The target is a rhodanese domain-containing protein from the Terrabacteria group.

Target sequence: MKSISIKDYNSNMGTLIDIEDAITYNKSHATGAINIPYQKLIYNFKNYLNPNERYYIYCHGGVKSRRAVSILEIYKYDVTQVLL

Starting binder sequence: SKLSIPEVISIAKPLLLANAKNLTAFIEAYRISHSLVLKNFPKKAEADEAFVELNDVVLSILKDEKLSKLSDEEKMEVIKEIFRLQDEYDAAN

Structure prediction before any mutation:
Amino acid sequence: MKSISIKDYNSNMGTLIDIEDAITYNKSHATGAINIPYQKLIYNFKNYLNPNERYYIYCHGGVKSRRAVSILEIYKYDVTQVLL
Amino acid sequence: SKLSIPEVISIAKPLLLANAKNLTAFIEAYRISHSLVLKNFPKKAEADEAFVELNDVVLSILKDEKLSKLSDEEKMEVIKEIFRLQDEYDAAN
């Protein structure tokens, strides 16, 4: 699976997704990140993601985003974990 | 005596691989492997670490078309079972 540091991310690369719950996201999140909570994303990724687009996915601890990218790669999405 | 994380994985991985062509068999292999983690890691921090390793093995098998014959829908059923068992564990600990 692919990963990059947040220092190497810029908005021209693709959509940045914070997968924490809404309460955690609203307290603090990376600039430009949209919120799609982890279980909603995994259960409904076809509703949230376009397979022709690139996505950059992080969580605040790193475990959920690693899992999310591993799962979405099974379904052939272009996803990269962002490490904070 | 308790097994280490690598020893638990060395038992779980062959079991999962042998059962990767049938959903029911694979879910049963996963449940056995999950129980093996619980048996060997009573402290939550160690169990959580072991679950990360076990679940990485499961997802790598599901990703590899040479190893897994499950449909996309069947793979999601495995993922749901992983989440269900993790939620059950977290609620109890």
């Amino acid at each position: 699976m692919k990963s990059i540091s947040i220092k190497d991310y810029n908005s021209n690369m693709g959509t940045l997704i914070d997968i924490e719950d809404a309460i955690t996201y609203n307290k603090s999140h990376a600039t430009g990140a949209i919120n799609i909570p982890y279980q909603k994303l995994i259960y409904n990724f076809k509703n949230y993601l376009n397979p022709n687009e690139r996505y950059y996915i992080y969580c605040h601890g790193g475990v959920k985003s690693r899992r999310a990218v591993s799962i979405l790669e099974i379904y052939k999405y272009d996803v990269t974990q962002v490490l904070l | 005596s308790k097994l280490s994380i690598p020893e638990v994985i060395s038992i779980a991985k062959p079991l999962l691989l042998a059962n990767a062509k049938n959903l029911t068999a694979f879910i049963e292999a996963y449940r056995i492997s999950h129980s093996l983690v619980l048996k060997n890691f009573p402290k939550k921090a160690e169990a959580d670490e072991a679950f990360v390793e076990l679940n990485d093995v499961v997802l790598s098998i599901l990703k590899d078309e040479k190893l897994s014959k499950l449909s996309d829908e069947e793979k999601m059923e495995v993922i749901k079972e992983i989440f269900r068992l993790q939620d059950e564990y977290d609620a109890a600990n």

All structures and binding effects described here are computed, not measured.

## Design 1

Substituting F51->L and E65->M in the starting binder leaves predicted affinity about the same. Position 51 makes no stable target contact with either side chain. Loop residue E65 gives up a salt bridge to target K76, which methionine only grazes, suggesting that the bridge is dispensable. The starting binder remains the reference, the sequence on which each design is built and against which it is judged.

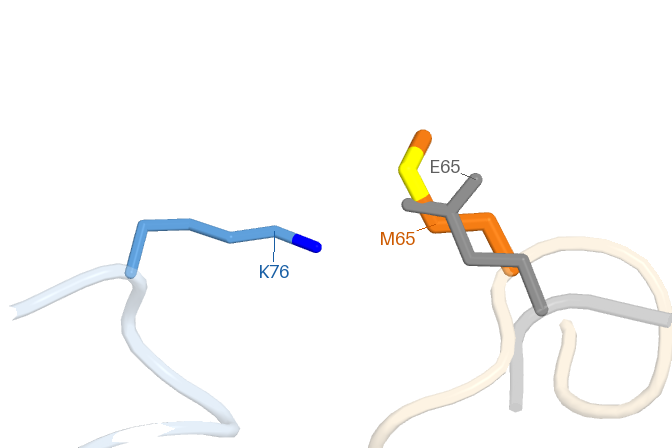
E65->M beside target K76, with the old side chain in gray, the new one in orange and the target in blue. Each close-up shows one of several predicted models, with close polar atoms joined by dashes; only those that persist from model to model count as bonds in the text.

## Design 2

D56->W is predicted to weaken binding greatly. In the reference, this helix 3 aspartate forms salt bridges with target R66 and R67. The variant cannot be placed reliably, plausibly because a bulky, neutral ring cannot replace that charge pairing.

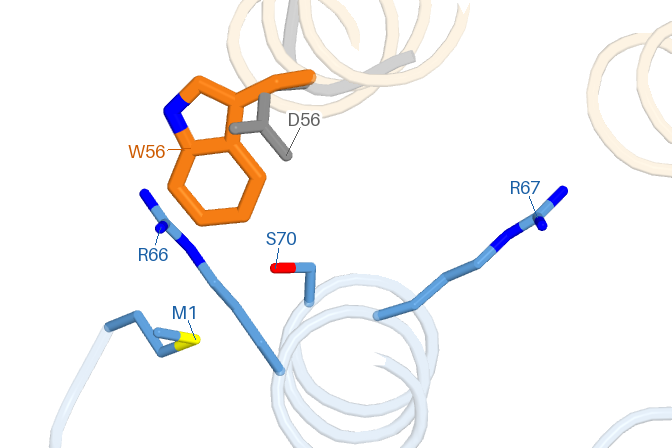
D56->W with target M1, R66, R67 and S70.

## Design 3

With L62->F in helix 3, predicted affinity is lower. Phenylalanine packs against target I74, which leucine only brushes, but the salt bridge from binder E65 to target K76 disappears. Since design 1 tolerates losing that bridge, the contacts do not fully explain the decline.

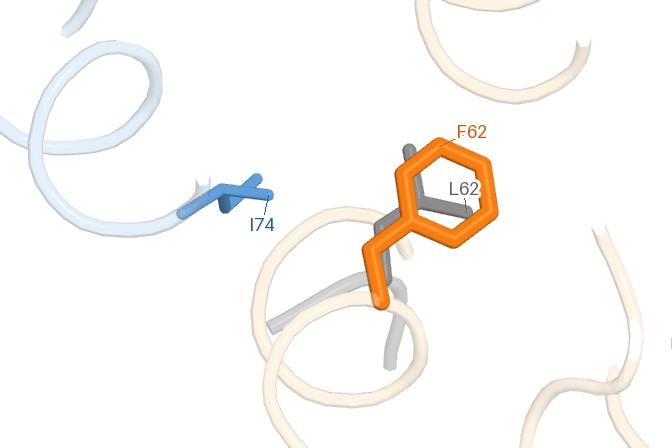
L62->F beside target I74.

## Design 4

K63->L is predicted to be very harmful. The helix 3 lysine pairs its charge with target E73 and lies against target I74. Leucine offers the hydrocarbon without the charge, which may be why no dependable binding pose emerges.

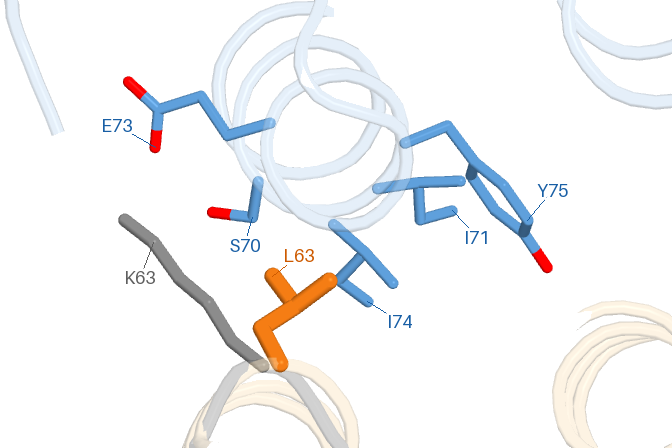
K63->L overlaid on the reference pose, near target S70, E73 and I74.

## Design 5

Together, E28->N and E53->R are predicted to be harmless but bring no gain. Neither position, in binder helices 2 and 3 respectively, engages the target consistently before or after substitution.

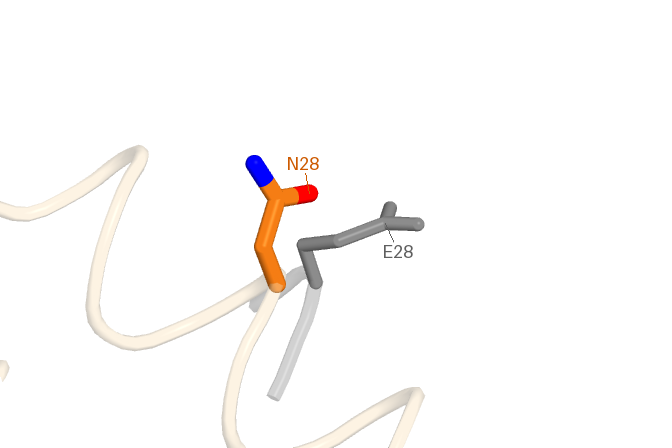
E28->N, with no target residue near enough to show.

## Design 6

V52->L has little effect on predicted affinity. The helix 3 valine skims target R66 and R67; leucine also reaches target V63, but these contacts are apparently too light to matter.

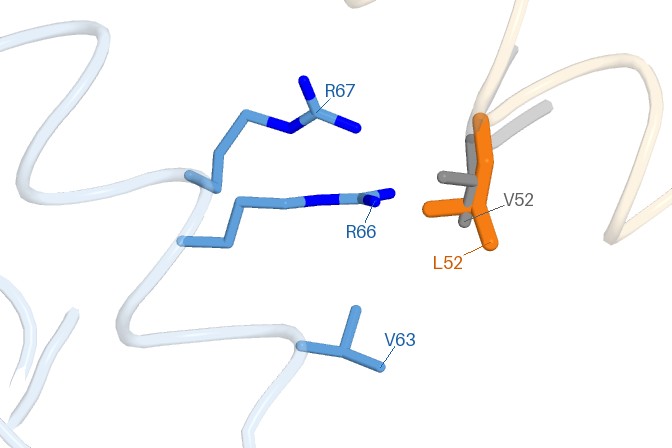
V52->L with target V63, R66 and R67.

## Design 7

Combining L62->F with K80->H is predicted to weaken binding. In helix 4, histidine retains the lysine's packing against target Y43. Binder F62 rests on target I74 while binder L59 loses that contact, and binder K63 gains packing and a hydrogen bond with target S70. L62->F is already unfavorable alone, so the histidine need not be at fault.

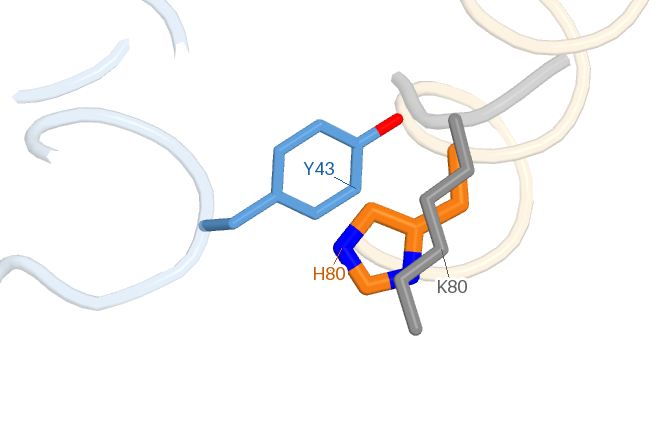
K80->H beside target Y43.

## Design 8

Predicted affinity is much lower with D72->F. The helix 4 aspartate lies against target Y75 and shares a backbone hydrogen bond with it. The variant's placement is uncertain, perhaps because a large ring does not fit this close approach.

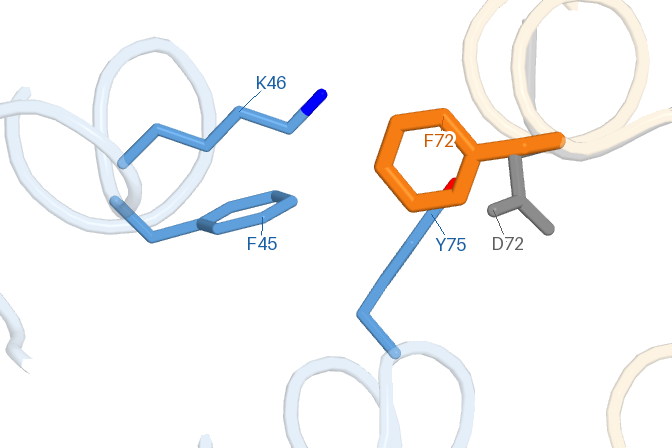
D72->F overlaid on the reference pose, with target F45, K46 and Y75.

## Design 9

I79->F is predicted to weaken binding sharply. From helix 4, isoleucine makes hydrophobic contact with target I71 and Y75. Phenylalanine is also nonpolar yet yields no reliable complex, suggesting a constraint on size or shape.

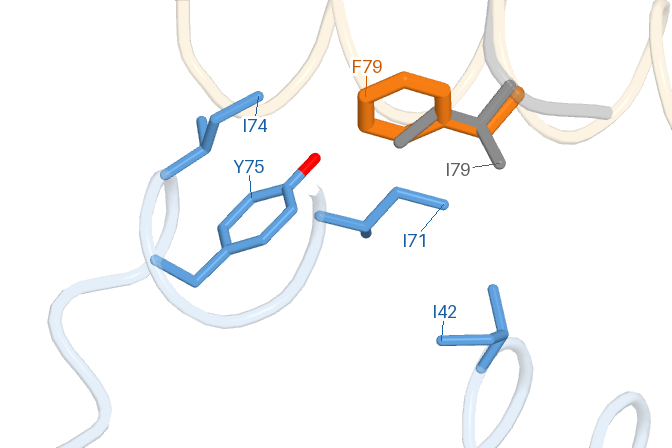
I79->F with target I42, I71, I74 and Y75.

## Design 10

I79->L is predicted to be harmful. Leucine keeps the contact with target I71 but not Y75; binder L59 also loses its packing with target I71, and binder F83 with target Y38. Because the two side chains are the same size, isoleucine's branching probably matters to the fit.

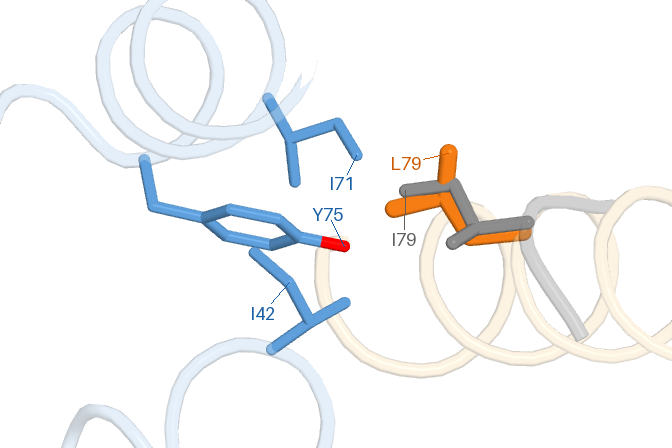
I79->L with target I42, I71 and Y75.

## Design 11

With D56->E and K75->V, predicted affinity is far lower. In the reference, D56 pairs with target R66 and R67, while K75 in helix 4 grazes target I74 and Y75. The variant has no well-defined pose. Glutamate may carry the charge too far out, although the two substitutions cannot be separated.

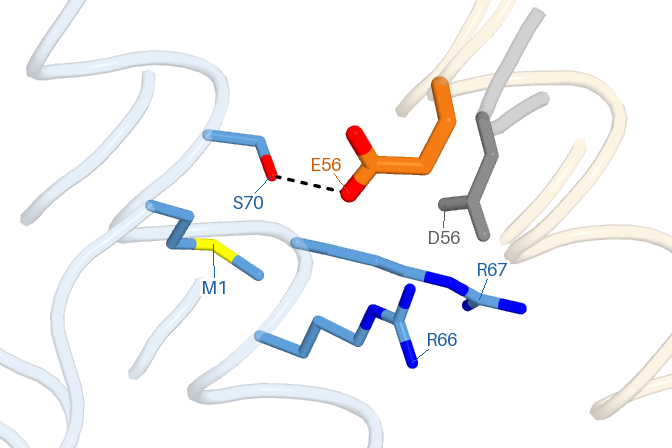
D56->E with target M1, R66, R67 and S70.

## Design 12

K63->D is predicted to be strongly harmful. Aspartate puts a short, negative side chain where lysine meets target E73 and I74, and the binder can no longer be positioned with confidence. Together with design 4, this points to a need for lysine's charge and reach.

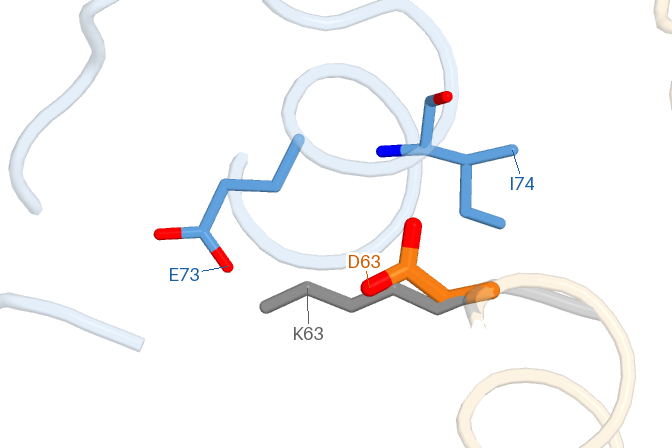
K63->D overlaid on the reference pose, with target E73 and I74.

## Design 13

The pair E65->P and F83->Y is predicted to weaken binding. In the reference, E65 pairs with target K76, and F83 in helix 4 sits against target Y38, I42 and Y43; the new contacts are uncertain. Proline may constrain the loop, or the added hydroxyl may fit poorly. The starting binder is still the reference.

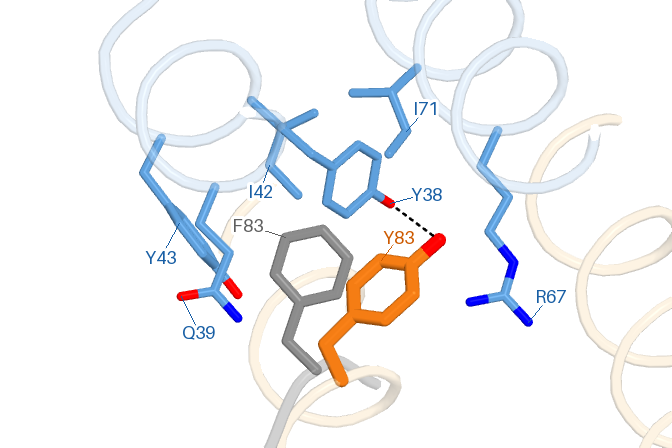
F83->Y with target residues including Y38, I42 and Y43.

## Design 14

F83->L is predicted to strengthen binding. Leucine stays against target Y38 and Y43 but releases I42, and binder L59 gains packing with target S70. A smaller side chain may let the helices settle more favorably. This design becomes the reference.

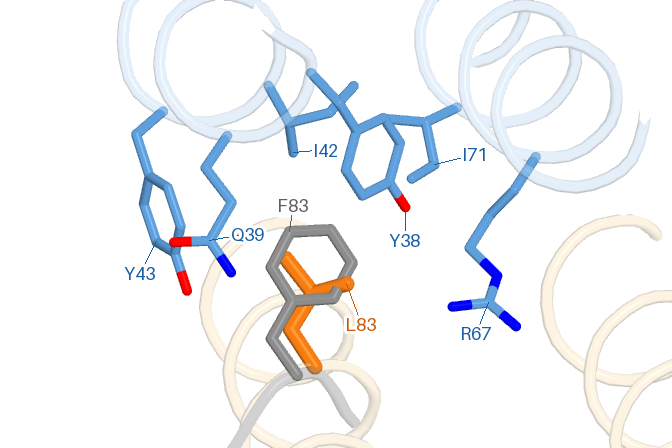
F83->L with target residues including Y38, I42 and Y43.

## Design 15

Introducing V52->Q and L83->F lowers predicted affinity. Glutamine, like valine, only brushes target R66. Phenylalanine adds contacts with target I42 and I71, but binder L59 loses its packing with target S70. Design 14 makes the reversion the likely cause, suggesting that more contact at one position need not improve the whole interface. The reference keeps V52 and L83.

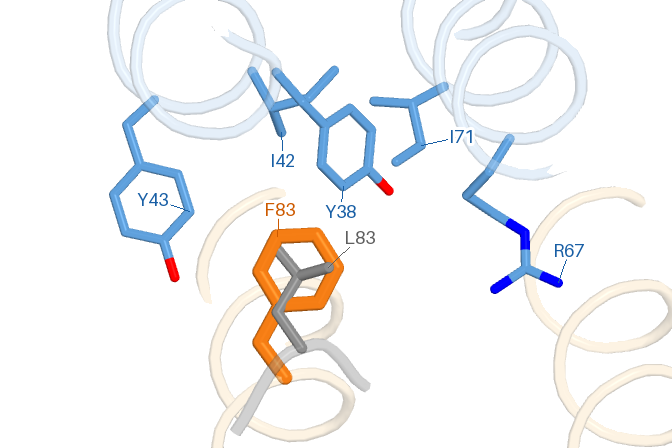
L83->F with target Y38, I42, Y43, R67 and I71.

## Design 16

Y89->W is predicted to be neutral and is not retained. Neither aromatic side chain at this helix 4 position makes lasting contact with the target.

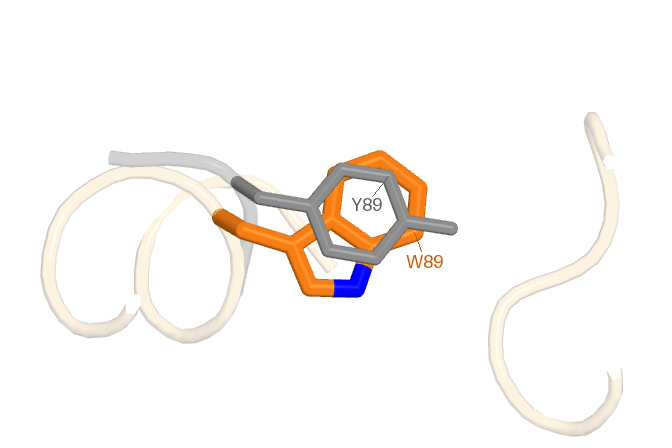
Y89->W, with no target residue near enough to show.

## Design 17

L62->V with Q86->K is predicted to weaken binding substantially. In the current reference L62 packs against target I74, which the shorter valine hardly reaches. Q86 in helix 4 lightly touches target R67, whereas lysine loses that contact, possibly through charge repulsion. Binder L59 also loses its packing with target S70, and binder E65 its bridge to target K76. Either substitution could be responsible.

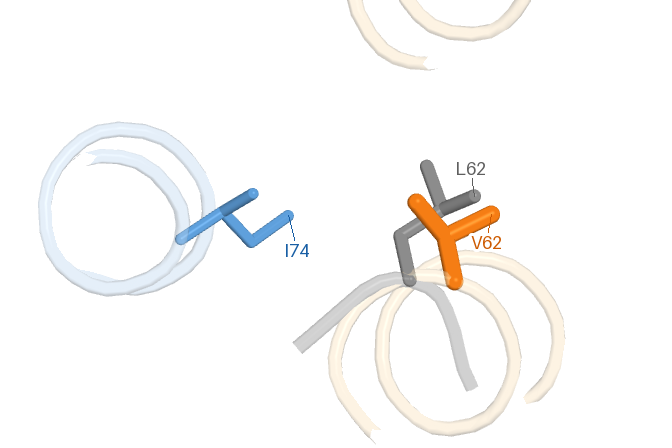
L62->V beside target I74.

## Design 18

For K63->Y with L83->T, predicted affinity is much lower. In the reference, K63 engages target E73 and I74, and L83 meets target Y38 and Y43; the variant gives no trustworthy pose. Designs 4 and 12 make the loss of lysine a plausible cause, leaving threonine's effect unresolved.

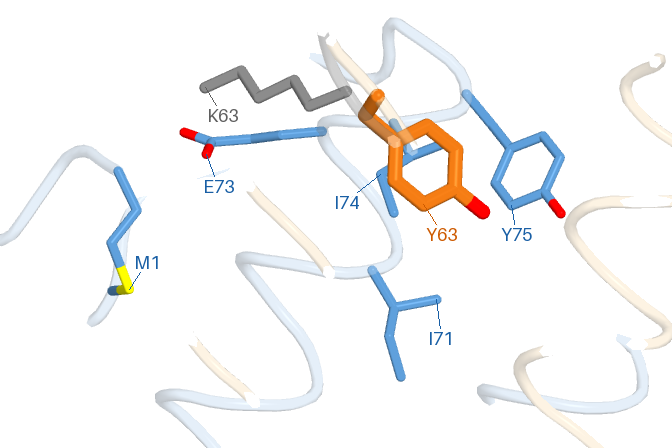
K63->Y overlaid on the reference pose, near target E73, I74 and Y75.

## Design 19

For S60->A with L83->T, predicted affinity is much higher. Threonine gives up leucine's packing with target Y43 but stays against target Y38 and adds a hydrogen bond to it, while binder Q86 now packs against target R67. Position 60 has no persistent target contact either way, though alanine may stabilize helix 3. Neither substitution can be credited alone, and both are carried forward.

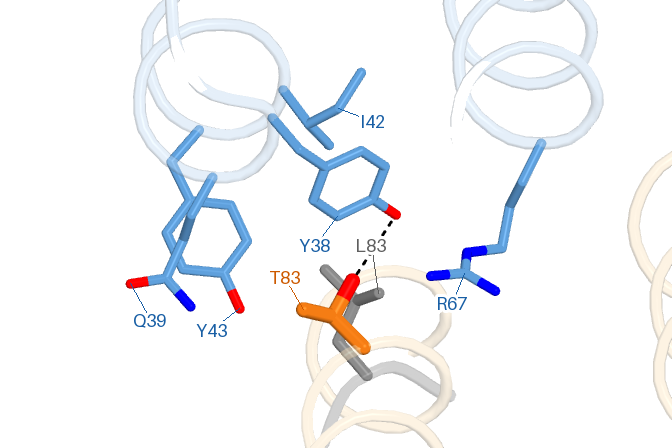
L83->T with target Y38, Q39, I42, Y43 and R67.

## Final binder

Design 19 is the best overall. It differs from the starting binder by S60->A and F83->T, and its predicted affinity is far higher.

Final sequence: SKLSIPEVISIAKPLLLANAKNLTAFIEAYRISHSLVLKNFPKKAEADEAFVELNDVVLAILKDEKLSKLSDEEKMEVIKEITRLQDEYDAAN

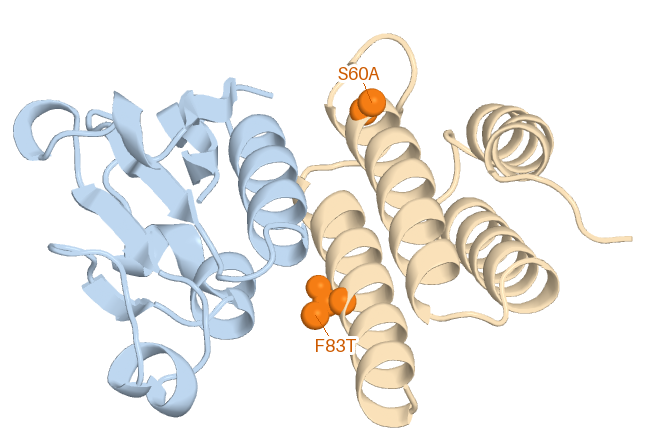
The final complex, with the target in pale blue, the binder in pale orange and side chains that differ from the start as orange spheres.

## What the predictions favor

On binder helix 3, the predictions favor complementary charges flanking aliphatic residues. D56 pairs with target R66 and K63 with target E73, and every design replacing either fares much worse. Between them, binder L59, never itself varied, lies against target R67, S70, I71 and I74. Binder L62 also meets target I74, and designs with a larger or smaller residue there are disfavored.

On helix 4, the predictions favor compact D72 against target Y75 and beta-branched I79 against target I71 and Y75. Binder M76, also unvaried, contacts target F45 and Y75, while binder K80 rests on target Y43. Binder position 83 appears to suit a smaller, nonaromatic residue: leucine improves on phenylalanine, and the best design has threonine hydrogen-bonded to target Y38, accompanied by binder A60 and by binder Q86 packed against target R67.

The changes to avoid in the binder are aromatic side chains at 56, 62, 72, 79 and 83, loss of the lysine at 63, and even the conservative I79->L. The loop salt bridge from E65 appears optional, and the substitutions tried at 28, 51, 53 and 89 leave predicted affinity essentially unchanged.